The binder covers a surface of bacterial peptide methionine sulfoxide reductase MsrA that is formed by short helices, loops and strands and is rich in aromatic side chains. The starting design is a 78-residue helical minibinder.

Target sequence: METVTFGGGCFWCTEAIFKRLKGVKSVVSGYAGGTTENPTYMQVSSGNTGHAEAIQIKFDPEIISFEKLLEVFFATHDPTTLNQQGADVGTQYRSVIFYHNDSKKQIAEKKIKPSFVTQIEPYKNFYPAEDYHQNYYDRNKDQNPYCTLVIDPKIQKLMKDFKKDLKYNP

Starting design: DKKEEKKKLFLELEFYFKVIDINRLATEYKIKKLKEAISSSSSSKDEIDELKKQIKMLMEFAQENIEKAYQVAKKLLQ

The structures are computed, and every statement about binding is inferred from them rather than measured.

The binder's first helix runs across target Trp12, Tyr41 and Tyr132, while its second lies against target Pro145 and Leu149. Each mutant is made from, and compared with, the best design so far, called the reference.

Changing valine 19 to serine in the first helix is predicted to diminish binding. Val19 packs against target Trp12, whereas serine only grazes Trp12, Tyr136 and Asn144. Binder Glu14 also loses its hydrogen bond to the target Tyr41 backbone and sits near the like-charged target Glu130. A small polar side chain probably covers the indole ring less well, and valine stays.

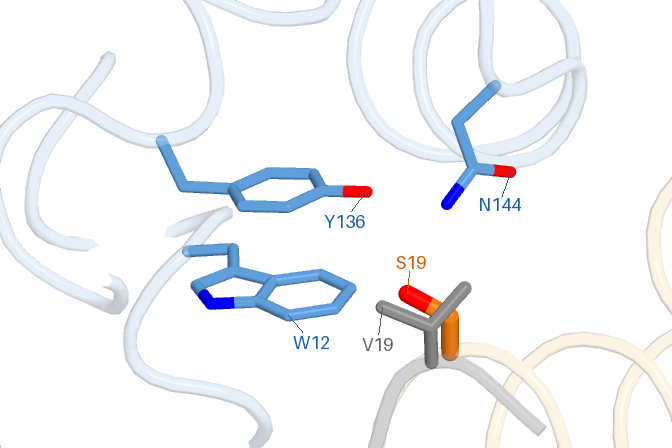
Valine 19 to serine beside target Trp12, Tyr136 and Asn144, with the old side chain gray, the new one orange and target residues blue. Here and below, any dashes link polar atoms that lie close in one sampled model; the text follows the consensus of the predictions, so the two can differ.

Leucine 25 to methionine, farther along that helix, comes out ahead in the prediction. Leucine skims target Ala87, Asp88, Val89 and Tyr93, while methionine packs against Asp88 and Tyr93, although binder Ile22 gives up its Asp88 contact. The longer, flexible chain appears to reach loops that branched leucine cannot settle against. This mutant becomes the reference.

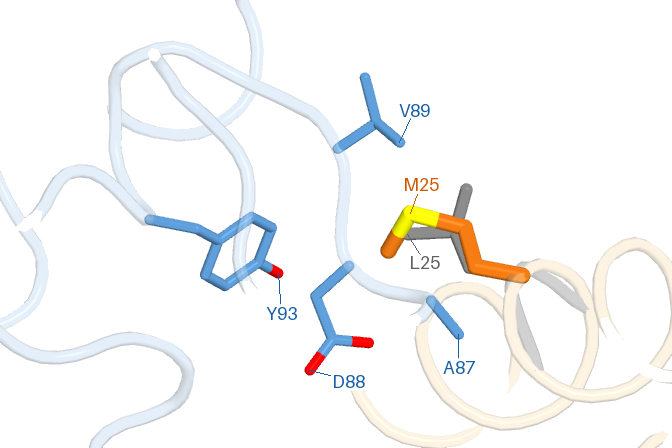
Leucine 25 to methionine with target Ala87, Asp88, Val89 and Tyr93.

Combining glutamate 14 to glutamine, lysine 18 to tyrosine and methionine 57 to alanine is predicted to boost binding. Tyr18 keeps the lysine's packing on target Phe11, Trp12, Tyr41 and His133, adds Cys10 and Glu53, and replaces the salt bridge to Glu53 with a hydrogen bond. A ring with a polar tip plausibly suits this aromatic pocket. Gln14 loses a hydrogen bond to target Thr40 but retains those to the Tyr41 and Met42 backbone, and Ala57 still touches target Pro145. Binder Phe10 gains packing on Thr40, as do Phe17 and Asp21 on Tyr41. No substitution can be credited alone, and all three enter the reference.

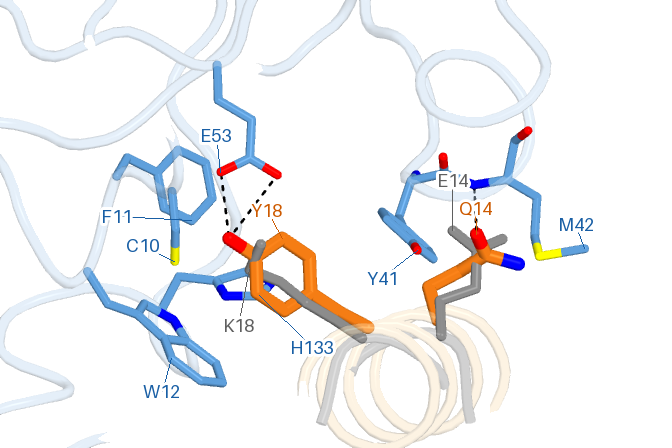
Lysine 18 to tyrosine and glutamate 14 to glutamine among target Trp12, Tyr41, Met42, Glu53 and His133.

With isoleucine 22 to lysine, serine 42 to lysine and glutamine 54 to tyrosine, the design is a poorer predicted binder. Ile22 packs against target Cys10, Trp12, Asp88, Tyr93 and Tyr146. Lysine stays in that site, forming a salt bridge to Asp88 and a hydrogen bond to Tyr93, but these may not repay the cost of burying a charge. Binder position 42, in a loop, makes no lasting contact either way, and Tyr54 touches target Leu149 as glutamine does.

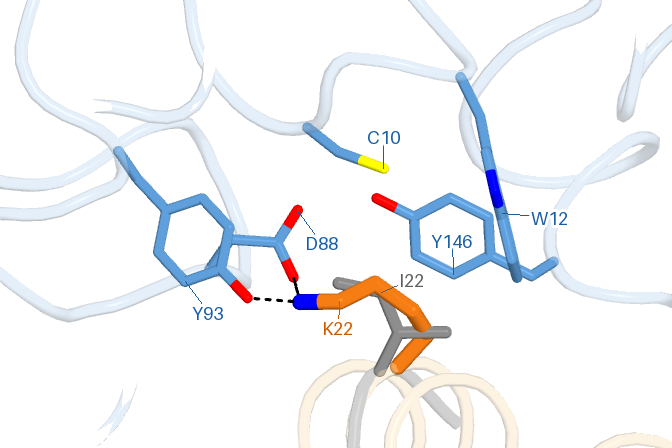
Isoleucine 22 to lysine with target Cys10, Trp12, Asp88, Tyr93 and Tyr146.

The mutant carrying leucine 11 to tyrosine, tyrosine 18 to histidine and glutamine 54 to asparagine is expected to be a weaker binder. Positions 11 and 54 keep their contacts with target Glu130 and Leu149, respectively. His18 hydrogen-bonds to target Glu53 and His133 but no longer packs against Cys10 or Glu53, suggesting that the smaller ring underfills the pocket.

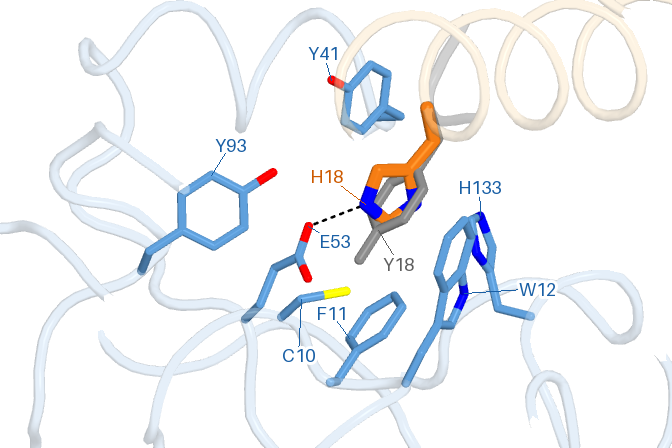
Tyrosine 18 to histidine with target Cys10, Trp12, Tyr41, Glu53 and His133.

Aspartate 21 to methionine, in the first helix, is predicted to diminish binding sharply. Asp21 both packs against and hydrogen-bonds to target Tyr41, and the mutant has no reliably modelled binding position. The short carboxylate seems to provide an anchor that a longer, nonpolar chain cannot.

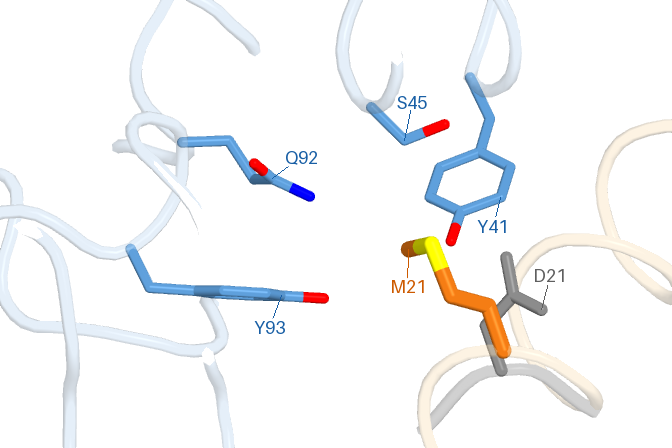
Aspartate 21 to methionine, overlaid on the reference pose, near target Tyr41, Ser45, Gln92 and Tyr93.

Together, phenylalanine 15 to tyrosine, tyrosine 18 to histidine and alanine 26 to valine come out far behind in the prediction. Tyr15 gains a hydrogen bond to target Tyr136 but loses packing on His133. His18 hydrogen-bonds to target Tyr41 and His133 while losing Cys10, Phe11 and Glu53. Val26 adds target Val150 to its Tyr146 contact. Binder Phe10, Leu11 and Glu12 lose their contacts too, so the new hydrogen bonds apparently fail to offset looser packing.

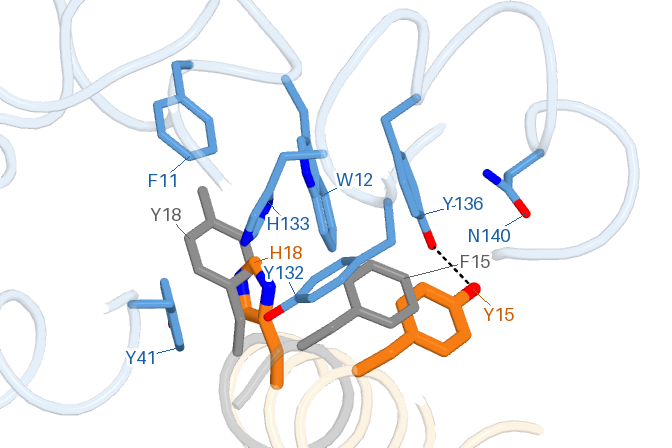
Tyrosine 18 to histidine and phenylalanine 15 to tyrosine with target Trp12, Tyr41, Tyr132, His133 and Tyr136.

Phenylalanine 61 to leucine, in the second helix, gives a much poorer predicted binder. Phe61 lies against target Gln143, Asn144 and Pro145, and with leucine the complex cannot be modelled with confidence. Hydrophobicity alone seems insufficient here, perhaps because a flat ring stacks better on proline and the adjoining backbone.

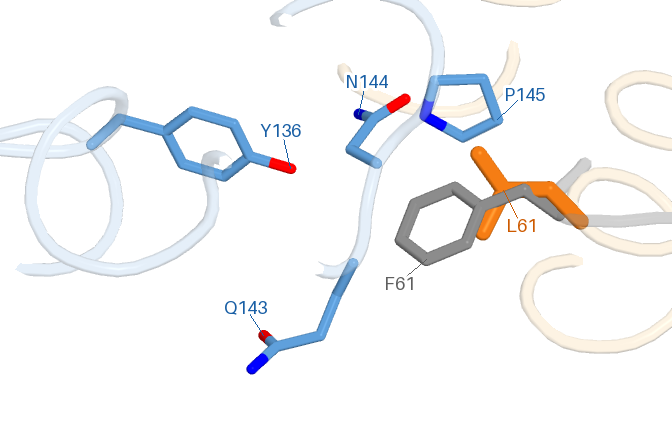
Phenylalanine 61 to leucine, overlaid on the reference pose, beside target Gln143, Asn144 and Pro145.

A mutant with phenylalanine 15 to arginine, aspartate 21 to arginine and phenylalanine 61 to leucine is expected to be a far weaker binder. Its placement on the target is uncertain. It removes the ring resting on target Tyr132, His133 and Tyr136 and the carboxylate bonded to Tyr41. Because Leu61 alone is so damaging, little can be concluded about either arginine.

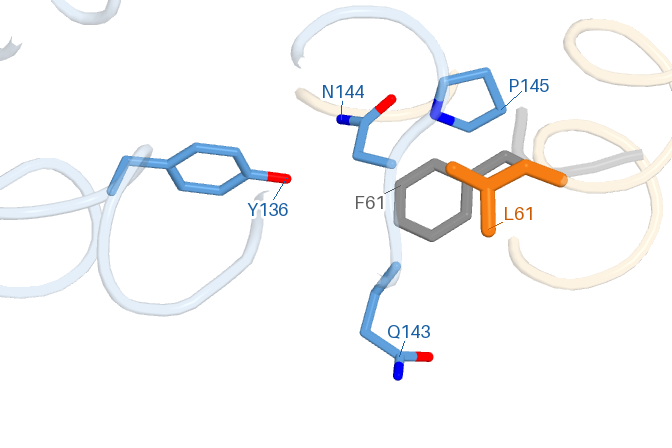
Phenylalanine 61 to leucine with target Tyr136, Gln143, Asn144 and Pro145.

On its own, phenylalanine 15 to methionine comes out behind in the prediction. Methionine packs on target Tyr132, with a backbone hydrogen bond there, but loses His133 and Tyr136. Binder Phe10, Leu11 and Glu12 also lose their contacts. The phenyl ring probably bridges these target aromatics and helps seat the start of the helix.

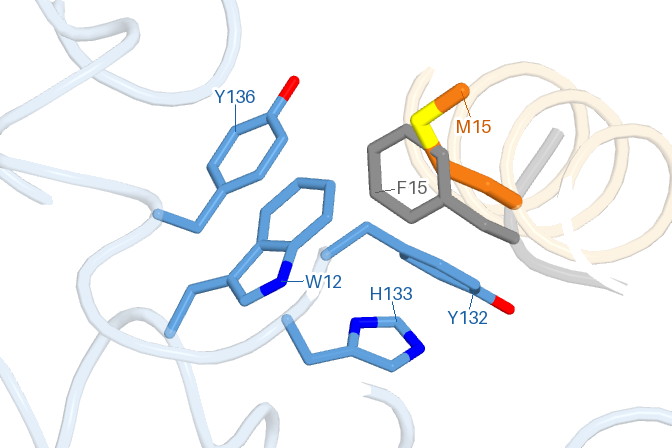
Phenylalanine 15 to methionine with target Trp12, Tyr132, His133 and Tyr136.

Valine 19 to alanine, asparagine 23 to threonine and lysine 30 to glutamine are jointly predicted to diminish binding greatly. Ala19 makes only glancing contact with target Trp12, and Thr23 loses the hydrogen bond to target Asn144. Gln30 packs on target Leu149, which lysine only brushes, while binder Phe10, Glu12 and Phe17 lose their contacts. The result fits a need for nonpolar bulk at position 19, though the substitutions cannot be separated.

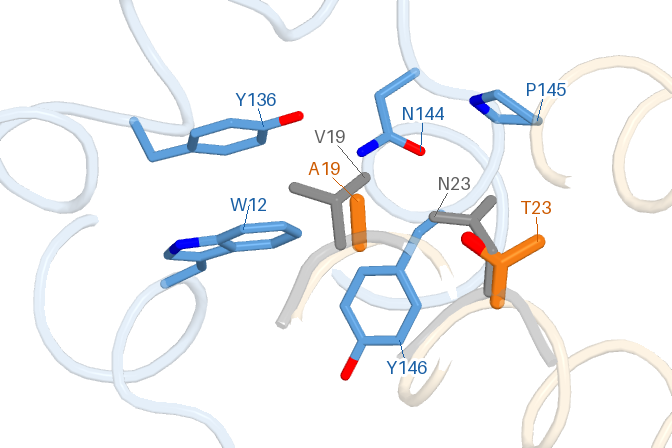
Valine 19 to alanine and asparagine 23 to threonine near target Trp12, Tyr136 and Asn144.

Lysine 30 to phenylalanine leaves predicted binding about the same. The ring packs against target Leu149 more fully than lysine does, while binder Phe10 loses target Thr40. Extra nonpolar contact at this edge seems to offer no net gain, and the reference keeps lysine.

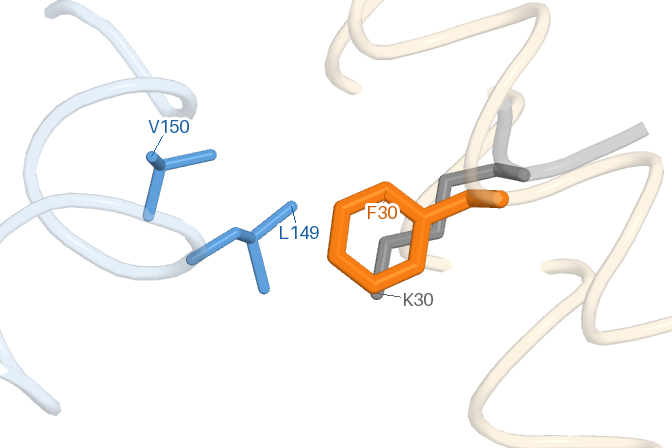
Lysine 30 to phenylalanine beside target Leu149 and Val150.

The combination of valine 19 to isoleucine, aspartate 21 to arginine and glutamine 54 to lysine falls far behind in the prediction. No dependable complex emerges, so the effects on packing with target Trp12 and Leu149 are unknown. Losing the Asp21 carboxylate at target Tyr41 could be sufficient, as the Met21 mutant suggests.

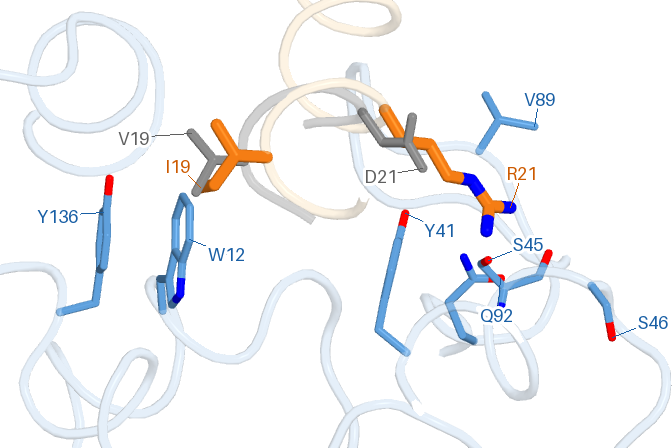
Valine 19 to isoleucine and aspartate 21 to arginine, overlaid on the reference pose, near target Trp12, Tyr41 and Gln92.

Glutamine 14 to arginine, phenylalanine 15 to valine and leucine 58 to tyrosine make a far poorer predicted binder. In the reference, Gln14 hydrogen-bonds to the backbone of target Tyr41 and Met42, Phe15 spans the aromatic cluster, and Leu58 packs on target Pro145 and Leu149. The mutant has no convincing docked arrangement, leaving the responsible substitution unclear.

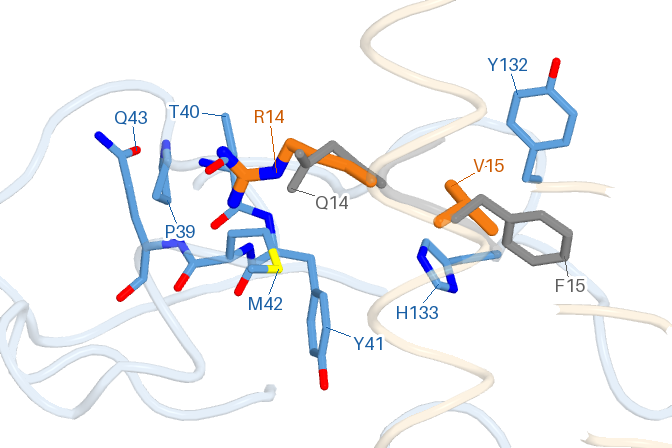
Phenylalanine 15 to valine and glutamine 14 to arginine, overlaid on the reference pose, with target Thr40, Tyr41, Met42, Tyr132 and His133.

With phenylalanine 15 to methionine, phenylalanine 17 to methionine and isoleucine 22 to lysine, the design is expected to be a weaker binder. Met15 again loses target His133 and Tyr136, and Met17 gives up the packing on Tyr41 and Met42. Lys22 again bonds to target Asp88 and Tyr93, which apparently does not compensate for the missing rings.

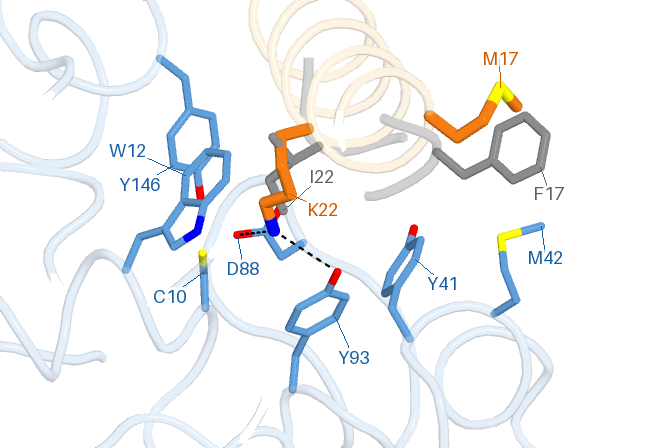
Isoleucine 22 to lysine and phenylalanine 17 to methionine with target Trp12, Tyr41, Met42, Asp88 and Tyr93.

Tyrosine 18 to arginine, aspartate 21 to glutamate and phenylalanine 61 to serine are together predicted to diminish binding severely. The model cannot place this mutant reliably. It lacks the rings that fill the target Trp12 pocket and cover Pro145, so whether the longer glutamate could serve target Tyr41 remains open.

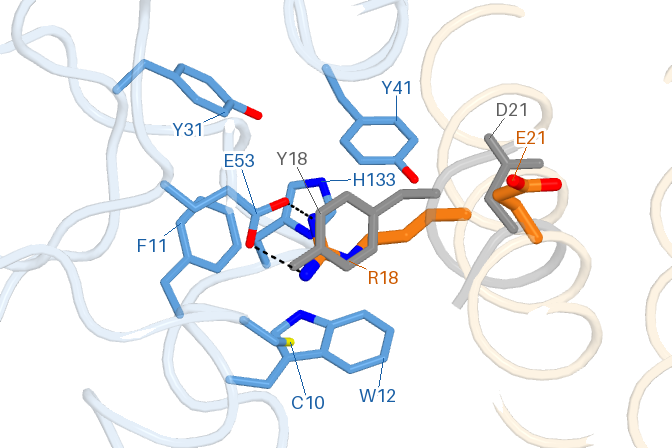
Tyrosine 18 to arginine and aspartate 21 to glutamate among target Trp12, Tyr41, Glu53 and His133.

The best design carries glutamate 14 to glutamine, lysine 18 to tyrosine, leucine 25 to methionine and methionine 57 to alanine. It is a far better predicted binder than the start, with a confidently modelled interface.

Final design: DKKEEKKKLFLELQFYFYVIDINRMATEYKIKKLKEAISSSSSSKDEIDELKKQIKALMEFAQENIEKAYQVAKKLLQ

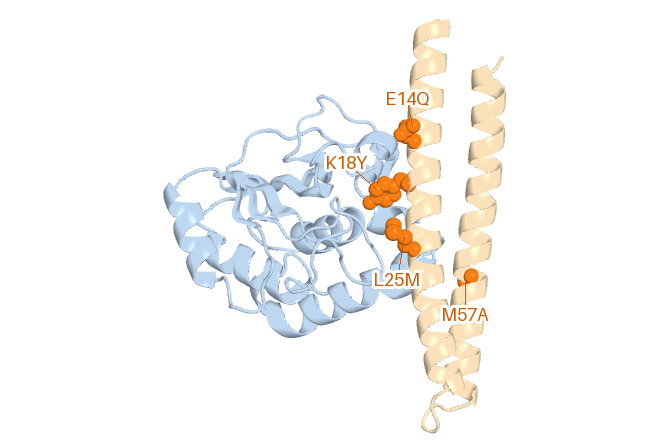
The whole final complex, with the target pale blue, the binder pale orange and side chains that differ from the start as orange spheres.

The predictions favor a binder that meets this aromatic surface with close packing and well-placed polar groups. Single substitutions support phenylalanine at 15 against target Tyr132, His133 and Tyr136, valine at 19 on Trp12, aspartate at 21 bonded to Tyr41, methionine at 25 against Asp88 and Tyr93, and phenylalanine at 61 over Pro145. Combined mutants suggest, less firmly, tyrosine at 18 reaching target Glu53, glutamine at 14 along the Tyr41 and Met42 backbone, isoleucine at 22 beside Trp12, and asparagine at 23 bonded to Asn144. The predictions disfavor replacing the interface rings with smaller or nonaromatic side chains, shrinking Val19, removing the Asp21 carboxylate, and trading nonpolar packing for a buried charge.